# Building a nanobody against a DUF2564 family protein, step by step

## The starting design

The target is a DUF2564 family protein, and the binder is a nanobody of 125 residues. Everything said here about structure or binding was computed, not measured at the bench. Residues are numbered sequentially along each chain, not by an antibody scheme.

Target sequence: MAEHSDTSWKNDHPSTLLSNSVQRADHAVKQAMSNPVETAIEQAYNSIEHTENALLHAEHQQENMDTVEQNKQQLERMKQQLREV

Starting nanobody: QVQLQESGGGLVQPGGSLRLSCAASGFTFSTYVMGWFRQAPGKEREFVAASIALLDTTNYADSVKGRFTISTDNAKNTVYLQMNSLNSGDTAVYYCAARRPYKGRNPGTFPYDYWGQGTQVTVSS

A model of the two together, with the target as the first chain:
Amino acid sequence: MAEHSDTSWKNDHPSTLLSNSVQRADHAVKQAMSNPVETAIEQAYNSIEHTENALLHAEHQQENMDTVEQNKQQLERMKQQLREV
Amino acid sequence: QVQLQESGGGLVQPGGSLRLSCAASGFTFSTYVMGWFRQAPGKEREFVAASIALLDTTNYADSVKGRFTISTDNAKNTVYLQMNSLNSGDTAVYYCAARRPYKGRNPGTFPYDYWGQGTQVTVSS
């Protein structure tokens, strides 16, 4: 139903999608750091790229900007971690 | 199908500048290592510069540091090499190349998977 599809609810808001993407990227980056095989490194890169796109969407909406800024800072930390791999 | 196409080569006077472009198609290049190499007549191909756009990282050969700048335009899937303060030692065919990132690999020594056709740069004395 419309309430469940639910651009008015947390699950489909760009800031929520960004937060979920950051969480998945953090996991992928940590996997690449602990076991830097080709597939783990690729997953980390692809997850960071997906999170960059989610960040652009969330910034465009101009909503929940404290949360968006926190996730942007986390994304920059994850990029720094991946540079060390 | 992955394709790399260089452009922007030509004849330039010593001290001059050129900007090379490499248009990539068949992949989203932001997660690749994009590199520039060059080969002068009678010499082995040598590393010039590389970048990973997603991570904002760049690497340069010592011979070009401070004179050359690699950059990217993700919307155009294009990597650039700005070459300033050119001298006769920069005369070469310049190649664009791409590879996946791997742990601990020097960007100049690991084989690249895809190569462009090359563009000639000639610095006249």
């Amino acid at each position: 139903m419309a309430e469940h599809s639910d651009t008015s609810w947390k699950n489909d808001h760009p800031s929520t999608l960004l937060s979920n993407s950051v969480q998945r990227a953090d996991h992928a980056v940590k996997q690449a750091m602990s076991n830097p095989v080709e597939t783990a490194i690729e997953q980390a890169y692809n997850s960071i790229e997906h999170t960059e796109n989610a960040l652009l969407h969330a910034e465009h909406q101009q909503e929940n900007m404290d949360t968006v800024e926190q996730n942007k800072q986390q994304l920059e930390r994850m990029k720094q971690q991946l540079r060390e791999v | 199908q992955v394709q790399l196409q260089e452009s922007g080569g030509g004849l330039v006077q010593p001290g001059g500048s050129l900007r090379l472009s490499c248009a990539a198609s068949g992949f989203t290049f932001s997660t690749y290592v994009m590199g520039w190499f060059r080969q002068a007549p009678g010499k082995e191909r040598e590393f010039v510069a590389a970048s990973i756009a997603l991570l904002d990282t760049t690497n340069y050969a010592d011979s070009v540091k401070g004179r050359f700048t690699i950059s990217t335009d993700n919307a155009k899937n294009t990597v650039y090499l700005q070459m300033n303060s050119l001298n006769s030692g920069d005369t070469a065919v310049y190649y664009c190349a791409a590879r996946r990132p791997y742990k601990g690999r020097n960007p100049g020594t690991f084989p690249y998977d895809y190569w462009g056709q090359g563009t000639q740069v000639t610095v006249s004395s």

In the starting model, the nanobody sat on a largely helical surface of the target, reaching it with all three CDRs. In CDR1, Ser30 hydrogen-bonded to target Glu49, and Thr31 packed against target Tyr45 and Glu49. In CDR2, Leu54 lay against target Tyr45, Ile48 and Glu49. Its neighbor Leu55 nestled among target Tyr45, Lys79, Leu82 and Arg83, with its backbone also hydrogen-bonded to Arg83, and Thr57 rested on Arg83. In CDR3, Arg100 packed on target Glu42 and formed a salt bridge with it, while Pro101 met Tyr45, Tyr102 met Glu38 and Lys103 met Pro36.

The surface is therefore mixed: acidic along Glu38, Glu42, Glu49 and Glu52, basic at Lys79 and Arg83, with greasy patches between. Each step below was judged against the working design, meaning the best one so far.

## 1. p.Pro101Gly, p.Tyr102Lys and p.Gly104Glu

These three CDR3 replacements were made together, and predicted affinity decreased sharply. The working design stayed as it was. Pro101 had packed on target Tyr45 and Tyr102 on Glu38, while Gly104 only skimmed Val85. With the trio in place, the model could not settle on a way for the nanobody to dock. Glycine has no side chain to offer Tyr45, which may have contributed, but the three effects cannot be separated.

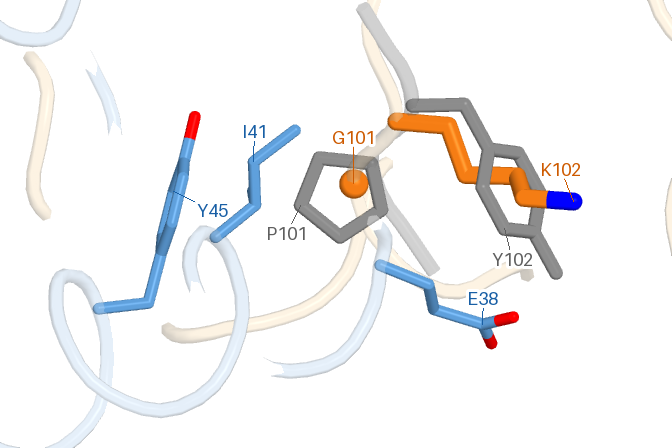
Close-up of p.Pro101Gly and p.Tyr102Lys near target Glu38, Ile41 and Tyr45, with the old side chains gray, the new ones orange and the target's residues blue; the variant is laid onto the earlier design's pose. The close-ups each come from a single predicted structure, whose polar contacts are dashed; the description keeps to bonds found in a majority of the models.

## 2. p.Leu55Phe and p.Asp56Thr

With these two CDR2 replacements, the nanobody was far less likely to bind, by the model, and neither was kept. Leu55 had filled the space among target Tyr45, Lys79, Leu82 and Arg83; Asp56 had only grazed Lys79 and Arg83. No trustworthy placement emerged for the variant. Phenylalanine is just as greasy as leucine but bulkier and flat, so size or shape may have been the difficulty, though the loss of Asp56's negative charge could also have mattered.

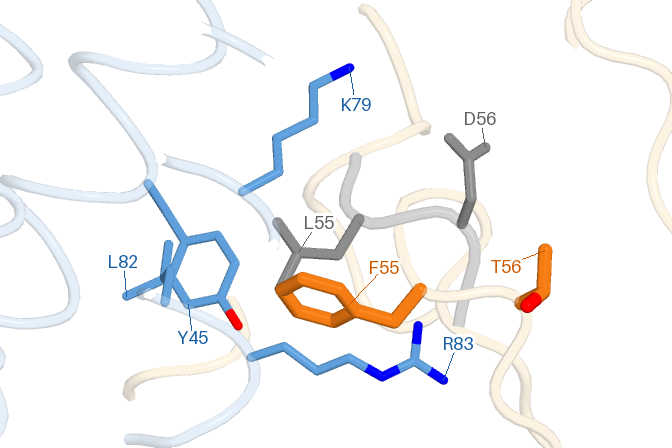
Close-up of p.Leu55Phe and p.Asp56Thr with target Tyr45, Lys79, Leu82 and Arg83.

## 3. p.Leu55Gly, p.Arg100Ser and p.Gly104Lys

This set spanned CDR2 and CDR3, and it brought another large drop in predicted affinity. The working design was unchanged. Leu55 lost its whole side chain, and Arg100, which had been paired with target Glu42, became a short, uncharged serine. Gly104, close to Val85, gained a long charged chain. The predicted docking was no longer dependable. Losing both a greasy contact and a charge pair is a plausible cause, but the shares remain unknown.

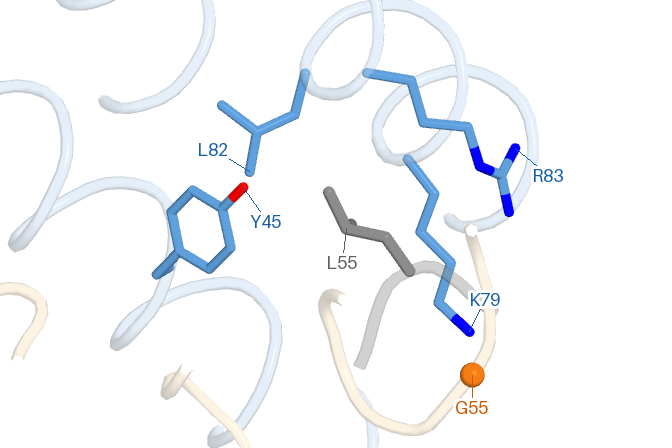
Close-up of p.Leu55Gly with target Tyr45, Lys79, Leu82 and Arg83, the variant laid onto the earlier design's pose.

## 4. p.Thr28Asn and p.Ser30Arg

Both replacements fell in CDR1, and predicted affinity increased. They were carried forward together. Thr28 had hardly met target Glu49, whereas Asn28 hydrogen-bonded to it. Ser30 gave up its own hydrogen bond to Glu49, but Arg30 formed a salt bridge with Glu52. A positive charge suits this acidic stretch, which probably helped, although the pair was never split.

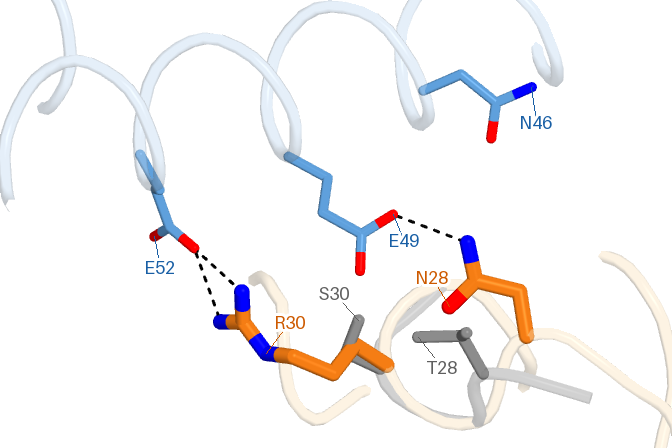
Close-up of p.Thr28Asn and p.Ser30Arg with target Asn46, Glu49 and Glu52.

## 5. p.Leu55Phe and p.Pro101Thr

Here p.Leu55Phe returned with a different partner, and the model again made binding far less likely. The working design kept Leu55 and Pro101. Both residues had packed on target Tyr45, with Leu55 reaching on to Lys79, Leu82 and Arg83. No reliable pose came back for the variant. The bulk of phenylalanine may again have been a poor fit, but threonine, more polar than proline, was a second possible cause.

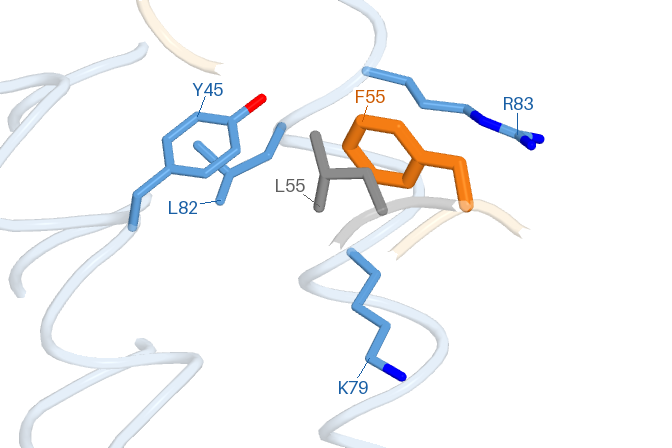
Close-up of p.Leu55Phe with target Tyr45, Lys79, Leu82 and Arg83.

## 6. p.Leu54Pro and p.Arg100Gln

One replacement in CDR2 and one in CDR3 sent predicted affinity down steeply, so neither was adopted. Leu54 had packed on target Tyr45, Ile48 and Glu49. Arg100, in the working design of that moment, held salt bridges with both Glu38 and Glu42. The modelled interface became too uncertain to read. Glutamine is polar but uncharged, so it cannot form those salt bridges; proline's rigidity in the CDR2 loop may have hurt as well.

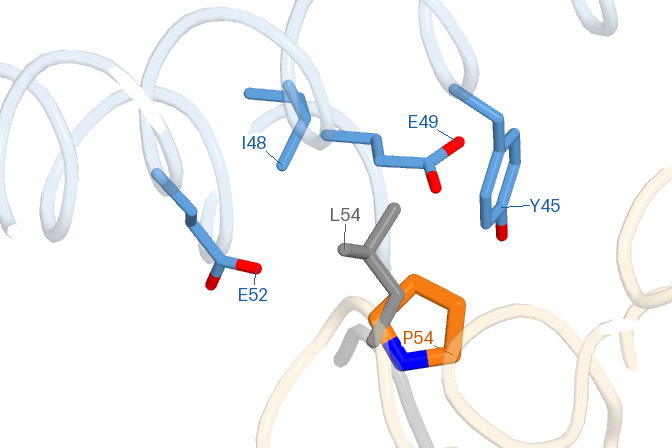
Close-up of p.Leu54Pro with target Tyr45, Ile48, Glu49 and Glu52.

## 7. p.Asn28Arg, p.Arg30Gly and p.Thr57Glu

Two CDR1 replacements and one in CDR2 made the nanobody less likely to bind, by the model, and the working design stood. Arg28 did form a salt bridge with target Glu49 in place of Asn28's hydrogen bond. Gly30, however, had no steady contact where Arg30 had paired with Glu52, and Glu57 scarcely touched Arg83, on which Thr57 had packed. The gain at position 28 probably did not make up for the contacts lost at the other two.

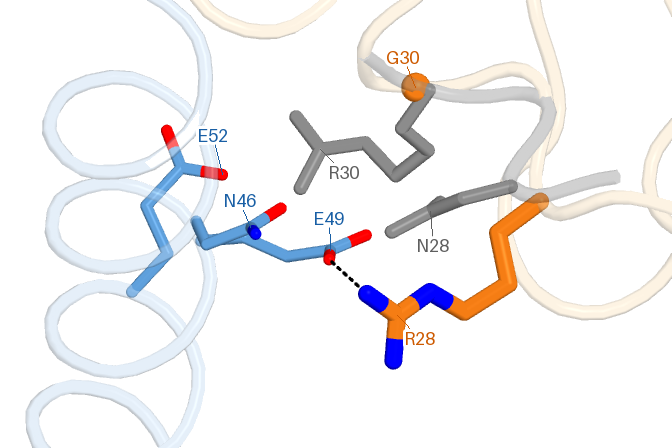
Close-up of p.Asn28Arg and p.Arg30Gly with target Asn46, Glu49 and Glu52.

## 8. p.Arg100Lys and p.Tyr102Lys

After these two CDR3 replacements, predicted affinity increased, and both joined the working design. Lys100 kept the packing and the salt bridge with target Glu42 but not the one Arg100 had made with Glu38. Lys102, like Tyr102 before it, only brushed Glu38 and Ile41, with a light touch on Val85 added. A positive charge near Glu38 may be favorable, yet these contacts do not fully account for the gain. Lys102 had also been part of the set in step 1, so its effect may depend on its neighbors.

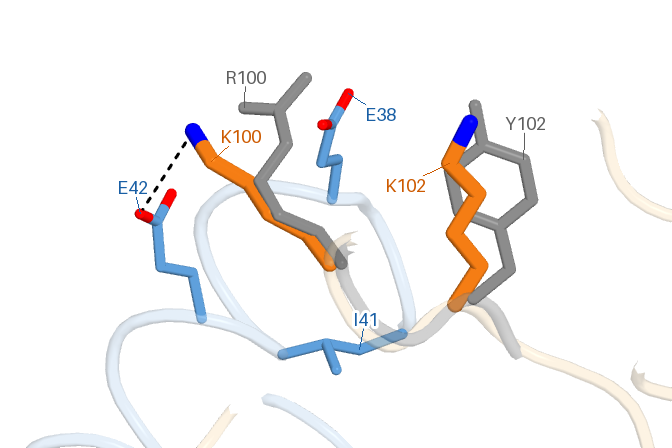
Close-up of p.Arg100Lys and p.Tyr102Lys with target Glu38, Ile41 and Glu42.

## 9. p.Asn28Phe and p.Leu55Gln

This pairing of CDR1 and CDR2 replacements left binding far less likely, by the model, and was dropped. Asn28 had hydrogen-bonded to target Glu49, and Leu55 had packed among Tyr45, Lys79, Leu82 and Arg83. The variant gave no docking worth trusting. Glutamine is close to leucine in size but polar, a likely handicap in a greasy contact; phenylalanine, for its part, cannot replace asparagine's side-chain hydrogen bond.

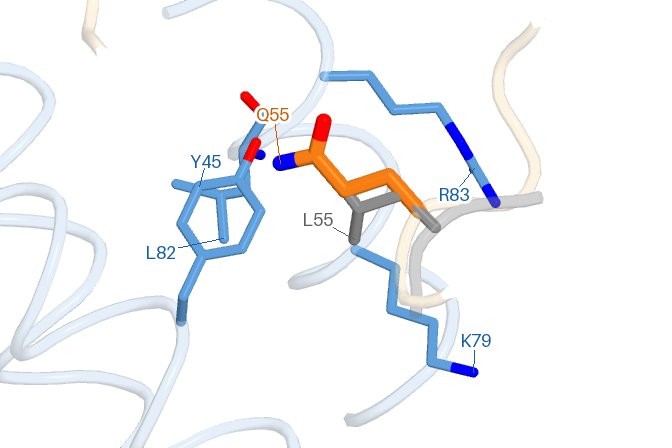
Close-up of p.Leu55Gln with target Tyr45, Lys79, Leu82 and Arg83, the variant laid onto the earlier design's pose.

## 10. p.Asn28Tyr, p.Leu54Ile and p.Leu55Arg

Predicted affinity decreased greatly with this trio, and the working design went on without it. Leu54 had rested on target Tyr45, Ile48 and Glu49, Leu55 on the neighboring patch, and Asn28 had bonded to Glu49. Afterwards the model offered no firm arrangement. Arg55 would bring a positive charge towards target Lys79 and Arg83, so repulsion is a reasonable suspicion. Whether the milder p.Leu54Ile did any harm cannot be told.

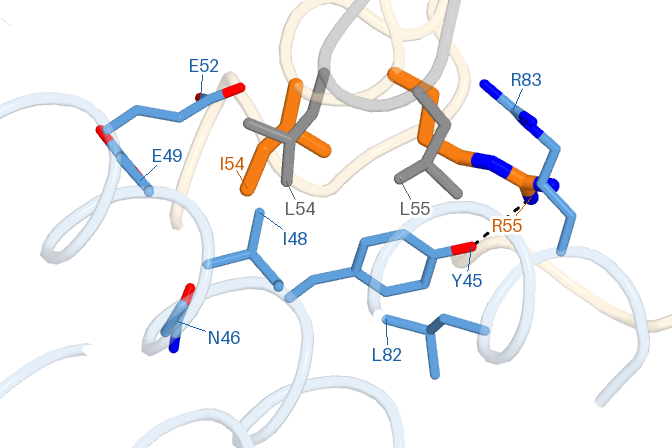
Close-up of p.Leu54Ile and p.Leu55Arg with target Tyr45, Asn46, Ile48, Glu49, Glu52, Leu82 and Arg83.

## 11. p.Leu55Val and p.Pro101Ala

Both replacements were conservative trims, yet the model rated binding far less likely, and they were set aside. This time the contacts could be read. Val55 still packed on target Tyr45, Lys79 and Arg83 and kept its backbone hydrogen bond to Arg83, but it lost Leu82. Ala101 still met Tyr45. Elsewhere, Asp56 gained a salt bridge with Arg83, while Thr57 lost its packing there. Valine's shorter side chain may explain the missing Leu82 contact, but these modest changes do not explain so large a fall.

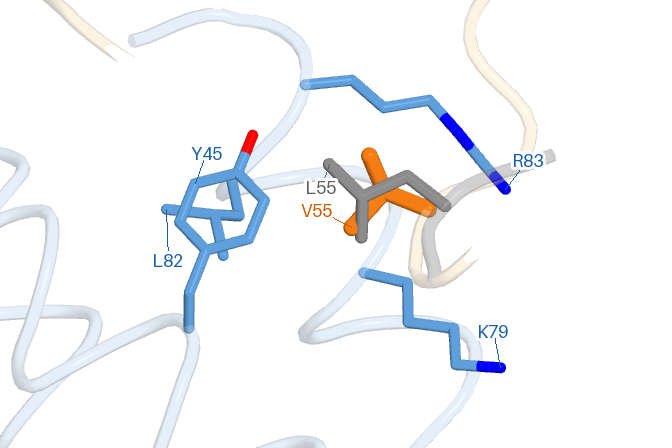
Close-up of p.Leu55Val with target Tyr45, Lys79, Leu82 and Arg83.

## 12. p.Asn28Asp and p.Thr31Leu

For this CDR1 pair, predicted affinity was essentially unchanged, and the working design was retained. Asp28 placed a negative charge close to target Glu49, where Asn28 had made a hydrogen bond. Leu31 packed on Tyr45 and Glu49 just as Thr31 had, and Asp56 picked up a salt bridge with Lys79. The unfavorable charge at position 28 may have been offset elsewhere, though the pair does not show by what.

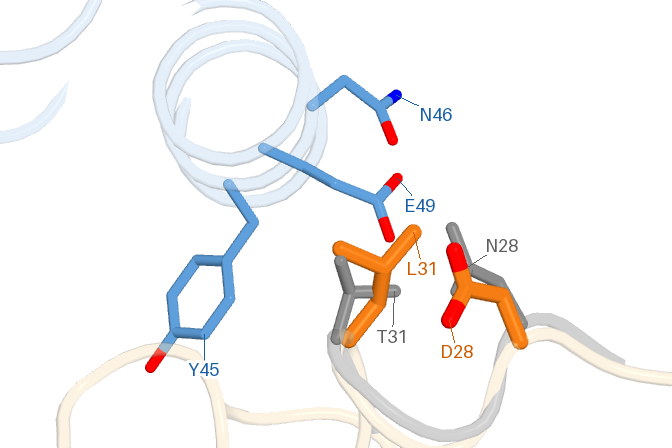
Close-up of p.Asn28Asp and p.Thr31Leu with target Tyr45, Asn46 and Glu49.

## 13. p.Thr31Ser, p.Leu55Tyr and p.Pro101Asp

One replacement in each CDR produced a steep fall in predicted affinity, and none was retained. Thr31, Leu55 and Pro101 had all packed on target Tyr45, so the set altered three neighboring contacts at once. The model lost its grip on how the two proteins meet. Tyrosine is larger and more polar than leucine, and aspartate brings a charge to a spot where proline had made a greasy contact; either could have contributed.

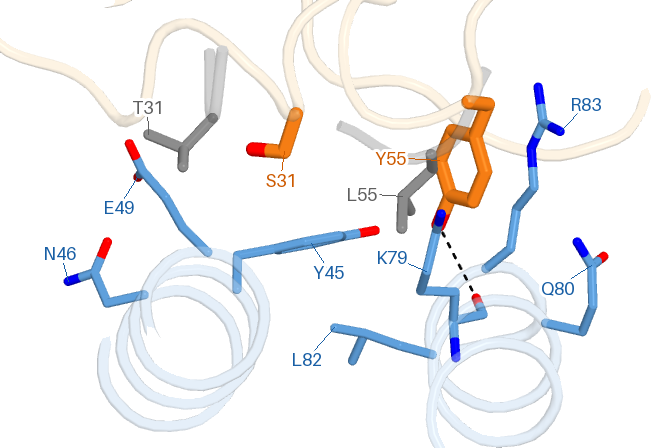
Close-up of p.Thr31Ser and p.Leu55Tyr with target Tyr45, Asn46, Glu49, Lys79, Gln80, Leu82 and Arg83.

## 14. p.Asn28Ser, p.Asp56Leu and p.Lys103Ile

Spread over the three CDRs, these replacements made binding less likely, by the model, and were not kept. Ser28 preserved the hydrogen bond to target Glu49, and Ile103 still packed on Pro36. Leu54 even gained packing on Glu52. Leu56, however, lost the slight touch Asp56 had made on Arg83. Removing a negative charge near that arginine may have cost something, but the contacts give only a partial answer.

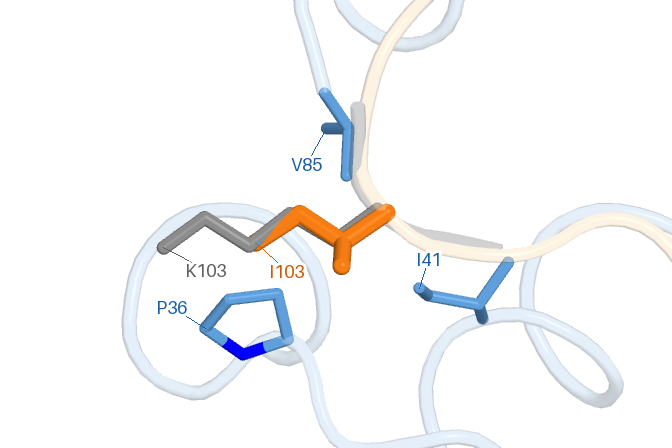
Close-up of p.Lys103Ile with target Pro36, Ile41 and Val85.

## 15. p.Phe29Ser, p.Thr57Ile and p.Pro111Asp

With this set, predicted affinity increased, and all three replacements entered the working design. Only position 57 touched the target directly: Ile57 packed on Arg83, as Thr57 had. Positions 29 and 111 had no steady contact before or after. Asp56 gained a salt bridge with Arg83, while Arg30 came close to the like-charged Lys79. Isoleucine's larger greasy surface may suit the carbon chain of Arg83, but what the other two contributed is unknown.

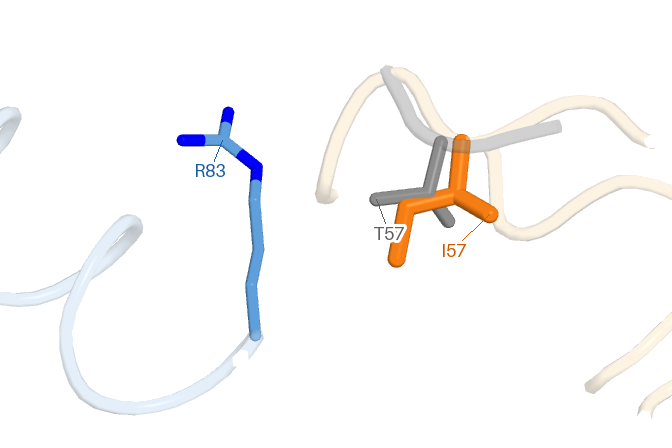
Close-up of p.Thr57Ile with target Arg83.

## 16. p.Thr31Phe and p.Leu55Asn

This last pair, in CDR1 and CDR2, left the nanobody far less likely to bind, by the model, and the working design remained that of step 15. Thr31 had packed on target Tyr45 and Glu49, and Leu55 on Tyr45, Lys79, Leu82 and Arg83. No stable view of the interface survived. Asparagine is shorter and more polar than leucine, a probable disadvantage there, while phenylalanine is much bulkier than threonine.

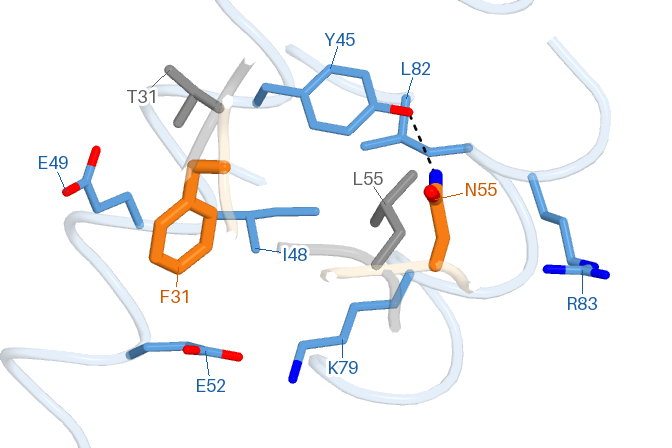
Close-up of p.Thr31Phe and p.Leu55Asn with target Tyr45, Ile48, Glu49, Glu52, Lys79, Leu82 and Arg83.

## The final design

The best design overall was the one reached at step 15, with a predicted affinity far above that of the start. It carries p.Thr28Asn, p.Phe29Ser, p.Ser30Arg, p.Thr57Ile, p.Arg100Lys, p.Tyr102Lys and p.Pro111Asp.

Final nanobody: QVQLQESGGGLVQPGGSLRLSCAASGFNSRTYVMGWFRQAPGKEREFVAASIALLDITNYADSVKGRFTISTDNAKNTVYLQMNSLNSGDTAVYYCAARKPKKGRNPGTFDYDYWGQGTQVTVSS

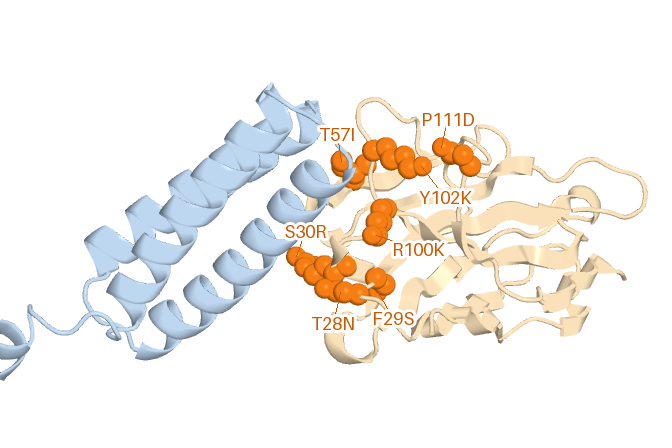
The whole final complex, with the target pale blue, the binder pale orange and the side chains that differ from the start shown as orange spheres.

## What this target wants from a binder

The predictions favor leucine at binder position 55, set among target Tyr45, Lys79, Leu82 and Arg83. Phenylalanine, tyrosine, valine, glycine, glutamine, asparagine and arginine all coincided with large losses. Each came with other replacements, so the case is consistent rather than proven. Leu54 and Pro101, which also pack on Tyr45, are likewise best left alone, with the same caution.

Facing the target's acidic residues, the predictions favor positive charge: Arg30 near Glu52, and lysine at position 100 beside Glu42. Uncharged replacements at either position accompanied losses. Position 28 is more forgiving. Asparagine hydrogen-bonds to Glu49 and serine can too, while aspartate came through without a net change alongside p.Thr31Leu. Position 31 accepted leucine in that same pair.

Around target Arg83, a greasy side chain at position 57 and a negative one at position 56 look favorable; glutamate at 57 lost its packing. Lys103, beside Pro36 and Val85, is worth keeping, though its one replacement was never tested alone. Gly104 meets Val85 through its backbone, and both charged side chains tried there came in sets that fared badly.

What to avoid, then, is reshaping the Leu55 contact or removing positive charge that faces the glutamates. The benefits of Ser29, Lys102 and Asp111 remain unexplained by contacts, and are better treated as open questions than as rules.